# A β-Strand Minibinder on the NYN Domain-Containing Protein

## The target and its site

The target was an NYN domain-containing protein, one of a family whose fold resembles that of certain nucleases. The binder was a 64-residue minibinder that met it mainly through β-strands. Both the structures and the binding outcomes below are computed: each verdict rests on a score for a predicted interface, not on a measurement.

Target sequence: MFLDYIKEFFVKKSLKNNLNTIKNEVFTSNIQTVGLLVDESNFRYSKELIQELIANGIVSENIKIAVYRRKFKKKKTYSRPTFGKKHINWRGHISEDFLNEFIETEFDLLISYYDVESPILMLITSKSKAKFKVGFASVDQKLNRWMINTTMAEYRLFIKELFKYLKSIK

Starting design: MEVKDGPFPMPDGETLPARRVRVPDPDDPDADLIVADDDDDYLWIFRVDKATGELQLIIKMRLN

Predicted complex (target, then binder):
Amino acid sequence: MFLDYIKEFFVKKSLKNNLNTIKNEVFTSNIQTVGLLVDESNFRYSKELIQELIANGIVSENIKIAVYRRKFKKKKTYSRPTFGKKHINWRGHISEDFLNEFIETEFDLLISYYDVESPILMLITSKSKAKFKVGFASVDQKLNRWMINTTMAEYRLFIKELFKYLKSIK
Amino acid sequence: MEVKDGPFPMPDGETLPARRVRVPDPDDPDADLIVADDDDDYLWIFRVDKATGELQLIIKMRLN
């Protein structure tokens, strides 16, 4: 029904190719591996965000997370792989092995979960080898393929809208 | 279902030259969705409150 309306609209304007382009680039009937790049400077619901992915059919072992904290404390023990601005120099060189590993992983989906244009986070998103990149509408339009318009606190809605439209493209 | 073309008034007061269609939102009987294709190779999906006409961007998709 919903996709049928979109198809009818786009066929009249020769936009069948645009729908096929979205399907070809997303090719998402097969999303298995997910990278989460999360800014936890003012957001602490990464566990709940992971649970929303699991509720939508992602196997927990296929989710990798990297957490940014503006006030990173080197001597503090973090429960998740965590970094701060000291781990990336002014020329954009990344010193942390887990970040380089994260960037080099060809995730089916990268969710760049930050709603402000942070140069450090944007650099990681841009360098990532993920096949499909999603983020917030408030962040530079060319970093991500899809840009969702929610607040960070609305993580359930973010994931709900993401999977609603991923399913609609099939 | 009606297809419209030409300037589309955005929530921020700017206009978007877009061909668009308005369809019922399958998840919300009080809302419609507007699917708009702009000149800069983006697809936009908005939600429209049927009672107020209030327009909210949901998702923007880059086509290229």

The site on the target combined three surfaces. An N-terminal helix offered Phe2, Tyr5, Ile6, Phe9 and Phe10, with Lys12 and Lys13 at its end. A strand offered Trp146, Met147 and Ile148. A C-terminal helix contributed Glu161, Lys164 and Tyr165. In the starting design, binder strand 5 paired with the target strand, strand 2 lay over the N-terminal helix, and binder Asp25 and Asp27 formed salt bridges with target Lys164.

## The central strand and the aromatic helix

For the p.Arg20Glu, p.Ile59Thr variant, binding to the target probably deteriorated, and by a wide margin, so the starting design remained the current lead. Ile59, on strand 5, had rested on target Trp146, Ile148 and Tyr165, while Arg20 had made only marginal contact with Phe9. The candidate's placement was too uncertain for its new contacts to be read. Threonine is smaller and more polar than isoleucine, which may have suited this greasy pocket poorly, but the paired mutations cannot be separated.

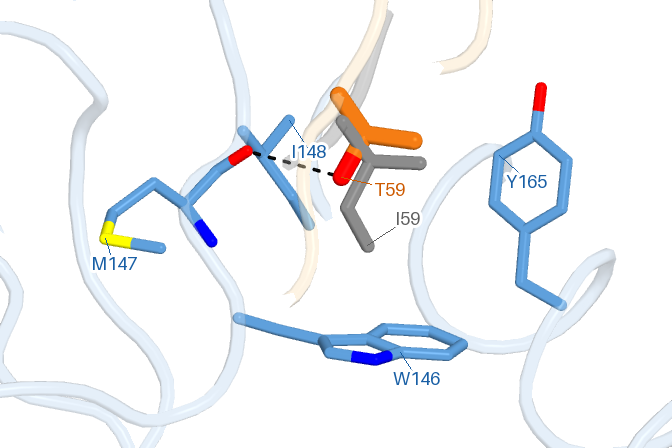
Close-up of p.Ile59Thr, with the old side chain in gray, the new one in orange and target residues Trp146, Met147, Ile148 and Tyr165 in blue. Throughout, dashed lines are the polar contacts of just the one model drawn; the text goes by what most predictions agree on, which may be fewer bonds.

Our model suggested that p.Leu33Lys with p.Leu43Tyr hindered recognition of the target; the pair was dropped. Leu33, on strand 3, had covered target Phe2, and Lys33 found no steady partner. On strand 4, Tyr43 kept the contact with Phe10 and added Phe9. The charge of lysine beside an aromatic patch is a likely liability, though Asp25 also lost its salt bridge with Lys164.

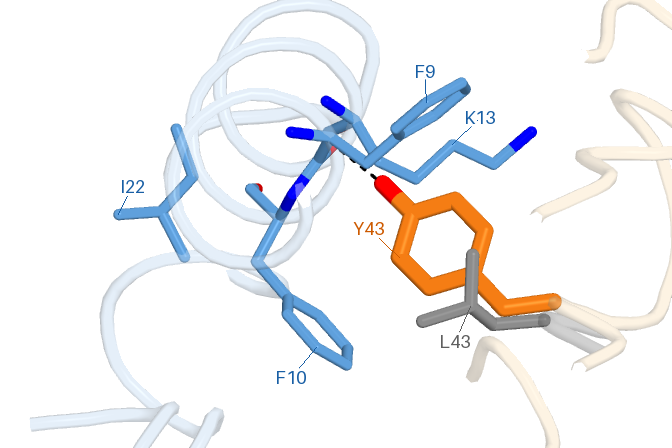
Close-up of p.Leu43Tyr near target residues Phe9, Phe10, Lys13 and Ile22.

Modeling suggested that, upon p.Pro17Gln and p.Leu57Phe, the binder gained affinity for the target. This candidate became the current lead. Position 17 had no steady target contact before or after. Position 57, on strand 5, kept its backbone hydrogen bond to target Asn149 and its packing there, and the phenylalanine also reached Ala137. The larger aromatic surface plausibly helped, although the two mutations were not tested apart.

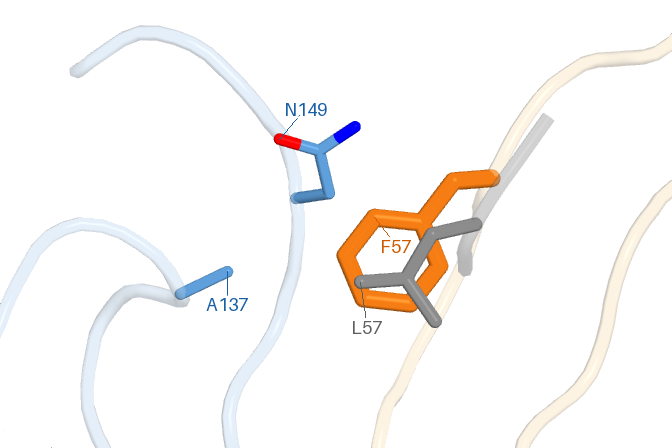
Close-up of p.Leu57Phe beside target residues Ala137 and Asn149.

In silico, p.Val21Asn with p.Val23Glu should lower affinity for the target substantially, and the lead stood. Both valines, on strand 2, had faced the N-terminal helix: Val21 on Phe9, Val23 on Phe2 and Tyr5. Asn21 retained only a marginal touch on Tyr5, and Glu23 had no steady contact. The whole pose shifted, with binder Asp32 replacing Asp25 and Asp27 at Lys164. Polar and charged groups probably fit this aromatic surface badly.

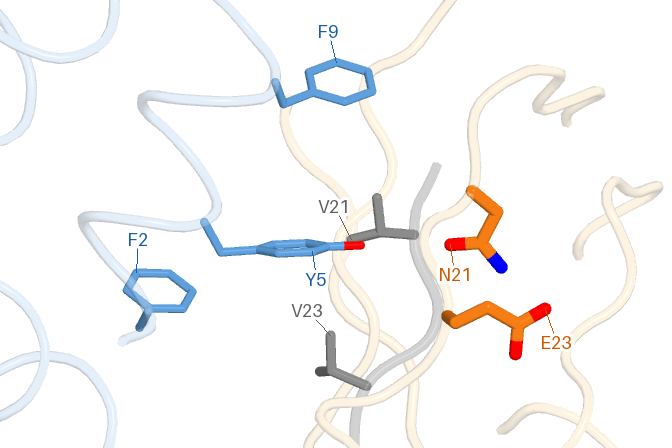
Close-up of p.Val21Asn and p.Val23Glu near target residues Phe2, Tyr5 and Phe9.

## The edge of strand 5 and the basic corner

For the p.Phe57Tyr, p.Ile58Phe variant, binding to the target probably persisted unchanged, and the lead was kept. The neighboring side chains redistributed their contacts. Tyr57 moved to target Thr150, Leu157 and Glu161, while Phe58 took up the packing on Ala137 and Asn149 that Phe57 had supplied. Position 58 also kept its backbone pairing with Asn149. An aromatic ring still covered Ala137, which may have offset the salt bridges lost by binder Asp27 and Arg47.

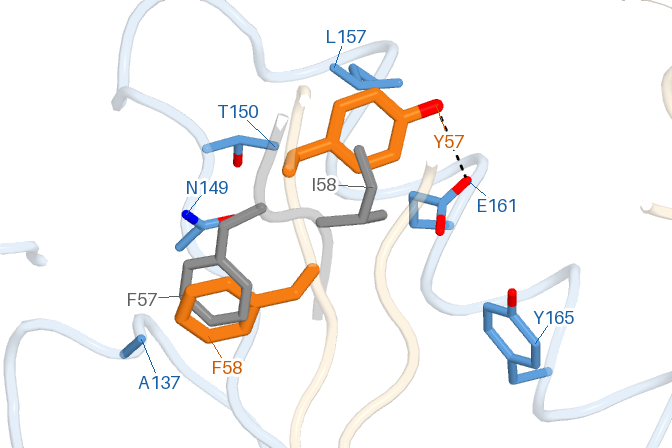
Close-up of p.Ile58Phe and p.Phe57Tyr among target residues Ala137, Asn149, Thr150, Leu157, Glu161 and Tyr165.

Our model suggested that p.Phe57Met with p.Arg62Lys strongly hindered recognition of the target, so neither mutation was carried forward. Met57 held its backbone hydrogen bond to Asn149 but lost Ala137. At the end of strand 5, Lys62 kept the backbone pairing with target Arg145 but gave up the packing on Lys142 and the side-chain hydrogen bond to the backbone of Asn144. Loss of the aromatic ring at 57 may have contributed; the share of each mutation is unknown.

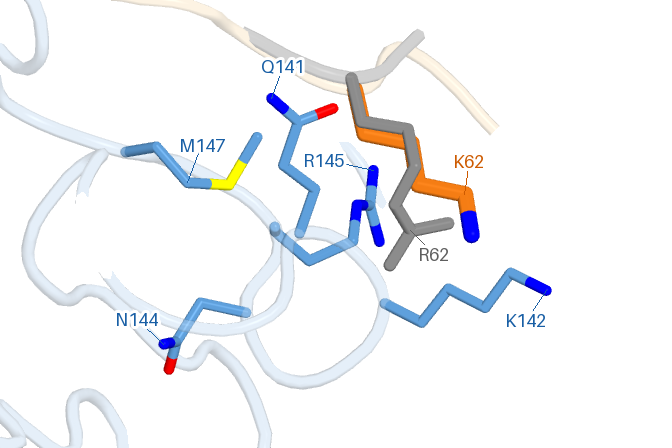
Close-up of p.Arg62Lys near target residues Gln141, Lys142, Asn144, Arg145 and Met147.

Modeling suggested that, upon p.Asp41Gln and p.Arg62Gln, the binder retained its affinity for the target; the lead did not change. Gln41, on strand 4, lost the salt bridge that Asp41 had made with target Lys13. Gln62 lost the same side-chain contacts as Lys62 had, yet preserved the backbone pairing with Arg145. That shared pairing may make position 62 fairly tolerant, which leaves the previous candidate's large drop only partly explained.

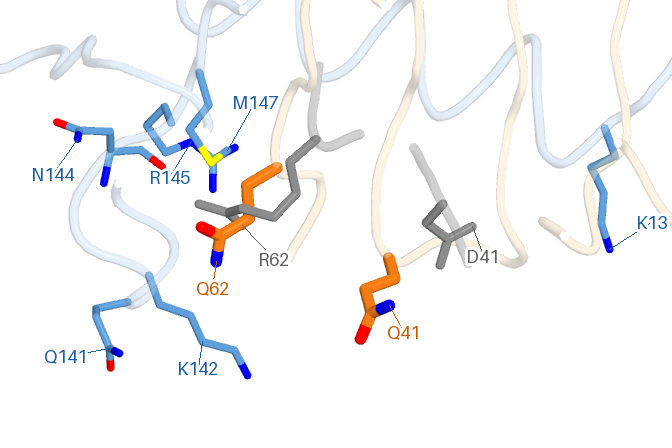
Close-up of p.Arg62Gln and p.Asp41Gln with target residues Lys13, Gln141, Lys142, Asn144, Arg145 and Met147.

In silico, p.Arg19Met with p.Lys60Asn should lower affinity for the target, and the pair was set aside. On strand 2, Met19 exchanged a marginal touch on Phe9 for packing on Lys13. On strand 5, Asn60 maintained its backbone pairing with Met147 and added a hydrogen bond to Gln141. These contacts look no poorer than the old ones, so they do not explain the decline.

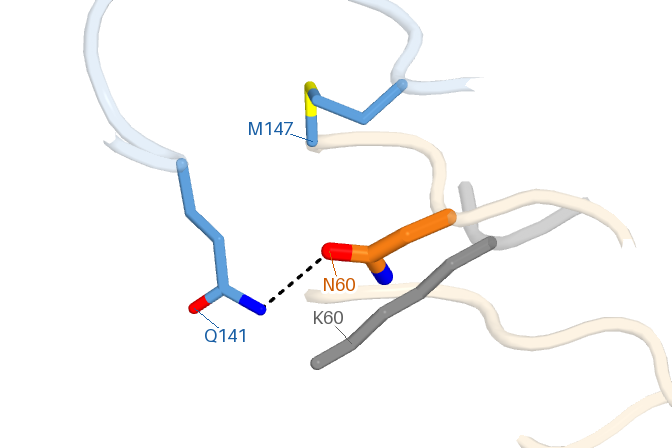
Close-up of p.Lys60Asn beside target residues Gln141 and Met147.

## The loops and the fourth strand

For the p.Met1Ile, p.Pro26Lys variant, binding to the target probably persisted unchanged, and the lead stayed in place. Met1, in the N-terminal loop, had only grazed Tyr5 and Glu8; Ile1 settled on Tyr5 and Phe9. Lys26 lost the contact that Pro26 had made with Phe2 and reached only marginally toward Ser168. Swapping one hydrophobic residue for another at position 1 was plausibly a mild change.

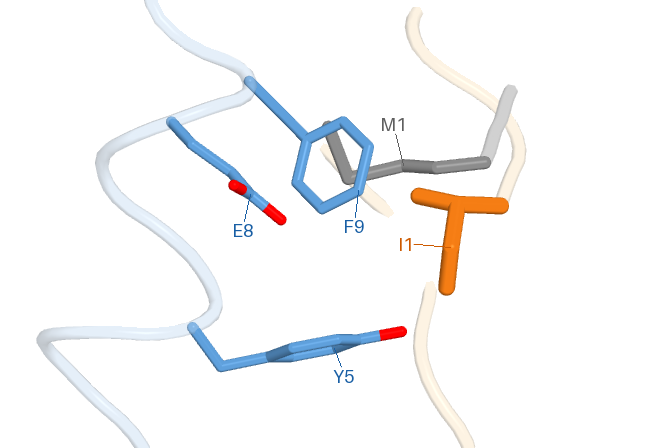
Close-up of p.Met1Ile near target residues Tyr5, Glu8 and Phe9.

Our model suggested that p.Leu43Pro with p.Leu63Ile severely hindered recognition of the target; both were discarded. The contacts gave little warning. Pro43 still lay on Phe9 and added Phe10, and Ile63, in the C-terminal loop, kept Phe10 and Lys13. Proline lacks the backbone N–H that strands use for pairing, so it may have disturbed strand 4 itself, though the contacts cannot confirm this.

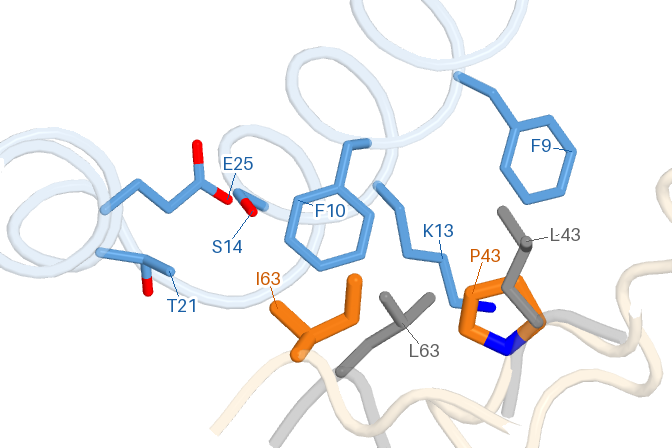
Close-up of p.Leu63Ile and p.Leu43Pro near target residues Phe9, Phe10, Lys13, Ser14, Thr21 and Glu25.

## The Lys13 and Lys164 rims

Modeling suggested that, upon p.Asp37His and p.Asp41Asn, the binder gained affinity for the target. The pair was carried forward in a new current lead. Both aspartates had formed salt bridges with target Lys13, and both bridges vanished. His37, on strand 3, kept Phe9 and added Leu15, while Asn41 only skimmed Asn18. The aromatic ring of histidine may suit Phe9 and Leu15 better than a charged aspartate, but the gain belongs to the pair.

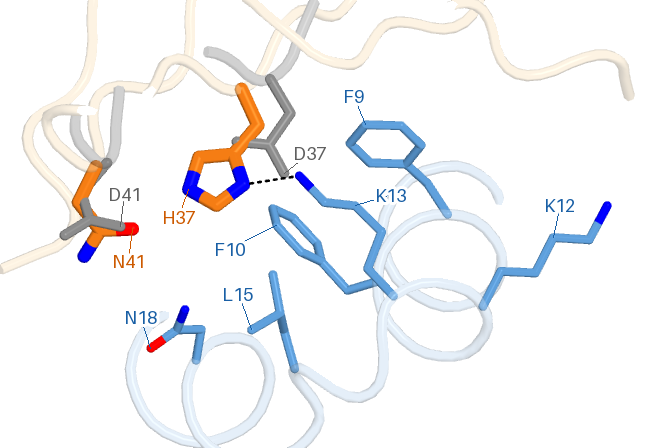
Close-up of p.Asp37His and p.Asp41Asn among target residues Phe9, Phe10, Lys12, Lys13, Leu15 and Asn18.

In silico, p.Arg19Lys with p.Asp25Gln should lower affinity for the target, so the lead was unchanged. Lys19 retained the packing of Arg19 on Phe9 and Lys13. Gln25, in the loop after strand 2, replaced a salt bridge to Lys164 with a hydrogen bond, and neighboring Asp27 lost its own bridge to that lysine. Less negative charge beside Lys164 is a reasonable, unproven explanation.

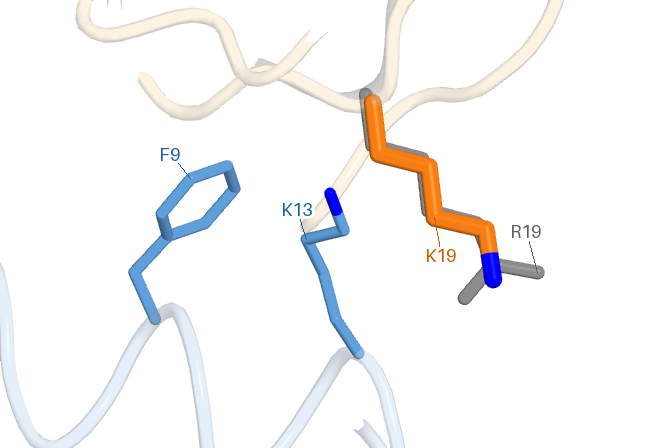
Close-up of p.Arg19Lys beside target residues Phe9 and Lys13.

For the p.Asn41Gly, p.Ile58Val variant, binding to the target probably persisted unchanged; the lead was retained. Gly41 gave up only a marginal contact with Asn18. Val58 preserved the backbone pairing with Asn149 and the packing on Glu161, and also met Tyr165. Valine and isoleucine are similar in shape and polarity, which is consistent with the flat result.

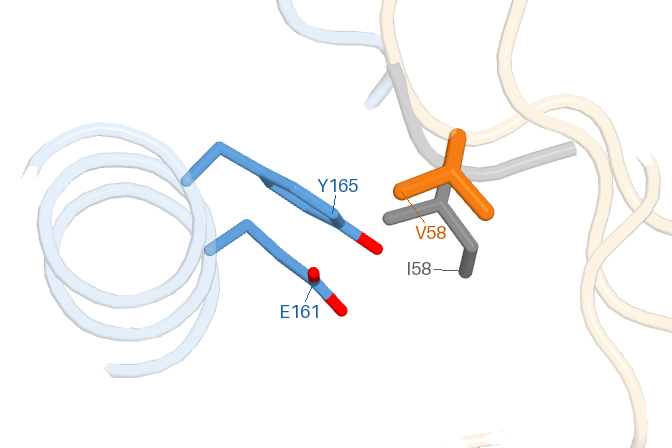
Close-up of p.Ile58Val near target residues Glu161 and Tyr165.

## The hydrophobic center revisited

Our model suggested that p.Arg19Asp with p.Ile59Ala hindered recognition of the target, and neither was kept. Asp19 gained a salt bridge with Lys13 but lost Phe9. Ala59 still touched Trp146 and Ile148 but no longer Tyr165. Alanine's smaller side chain probably left the pocket less well filled, although the paired change at position 19 clouds the attribution.

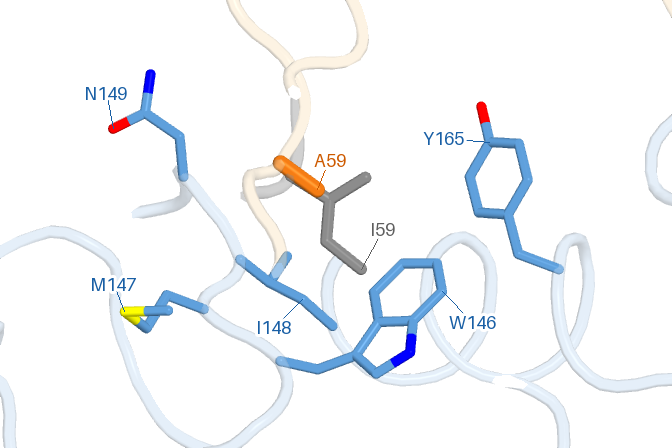
Close-up of p.Ile59Ala with target residues Trp146, Met147, Ile148, Asn149 and Tyr165.

Modeling suggested that, upon p.Ile45Leu and p.Phe57Leu, the binder lost affinity for the target; the lead remained. Leu45, on strand 4, kept both Phe2 and Tyr165. Leu57 kept Asn149 but lost Ala137, as expected of a side chain without the aromatic ring. That loss may have mattered, but Asp25 also lost its salt bridge with Lys164.

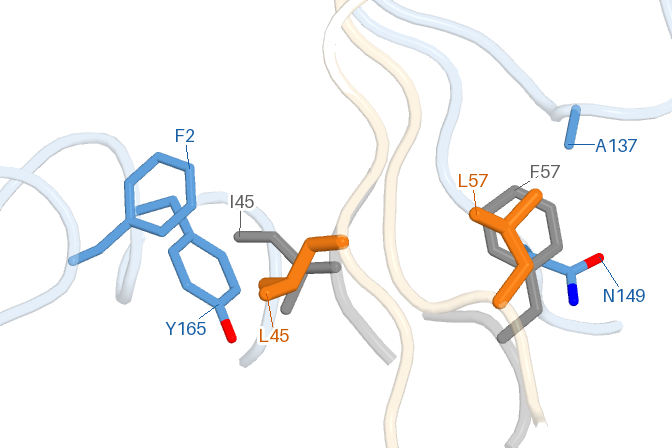
Close-up of p.Phe57Leu and p.Ile45Leu near target residues Phe2, Ala137, Asn149 and Tyr165.

In silico, p.Asp25Thr with p.Leu33Tyr should lower affinity for the target, and the pair was rejected. Tyr33 appeared to gain, packing on Phe2 and hydrogen bonding to Lys164, where Leu33 had barely met Tyr165. Thr25, however, had no steady contact, and Asp27 again lost Lys164. An uncharged residue at 25 cannot form the salt bridge, a plausible cost that the new tyrosine contacts did not offset.

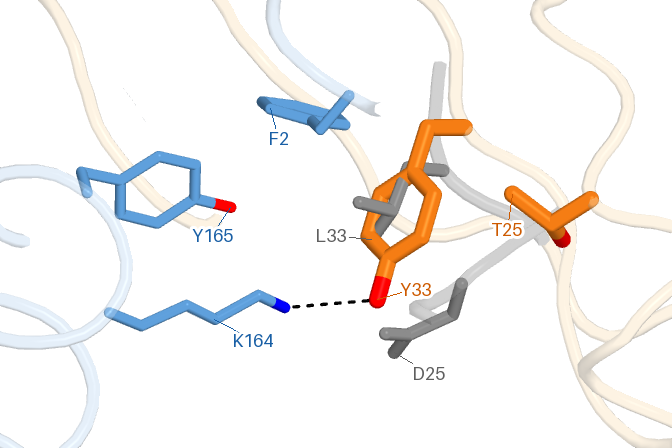
Close-up of p.Leu33Tyr and p.Asp25Thr near target residues Phe2, Lys164 and Tyr165.

The overall best was therefore the lead carrying p.Pro17Gln, p.Asp37His, p.Asp41Asn and p.Leu57Phe, predicted to bind far better than the starting design.

Final design: MEVKDGPFPMPDGETLQARRVRVPDPDDPDADLIVAHDDDNYLWIFRVDKATGELQFIIKMRLN

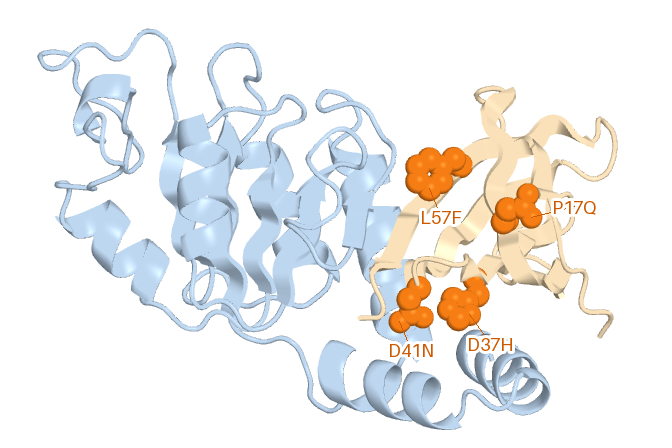
The whole final complex, with the target in pale blue, the binder in pale orange and the side chains that differ from the start as orange spheres.

## What this target wants from a binder

The predictions favor a hydrophobic center framed by backbone pairing and a negatively charged rim. At position 59, a full-sized hydrophobic side chain such as isoleucine is favored against Trp146, Ile148 and Tyr165; threonine and alanine both accompanied losses. Positions 21 and 23 appear to need hydrophobic residues over Phe9, Phe2 and Tyr5, since asparagine and glutamate together coincided with a large drop.

Position 57 favors an aromatic residue near Ala137 and Asn149. Phenylalanine arrived with a gain and tyrosine held level, while methionine and leucine accompanied losses, always alongside a second mutation. Along strand 5, backbone pairing with Arg145, Met147 and Asn149 recurs, but it did not guarantee a good result. Position 58 tolerated phenylalanine and valine, and position 62 tolerated glutamine.

Near Lys164, aspartate at position 25 is favored, with Asp27 beside it; glutamine and threonine at 25 both came with declines. Near Lys13, more negative charge is not clearly better: histidine at 37 with asparagine at 41 accompanied a gain, and position 41 also tolerated glutamine and glycine. Arg19 is best left alone for now, because methionine, lysine and aspartate all appeared in weaker candidates, though never by themselves.

The predictions advise against polar or charged residues facing the aromatic helix, undersized residues at 59, and proline at 43 within strand 4. Because every candidate carried two mutations, testing them singly would be the natural way to firm up these lessons.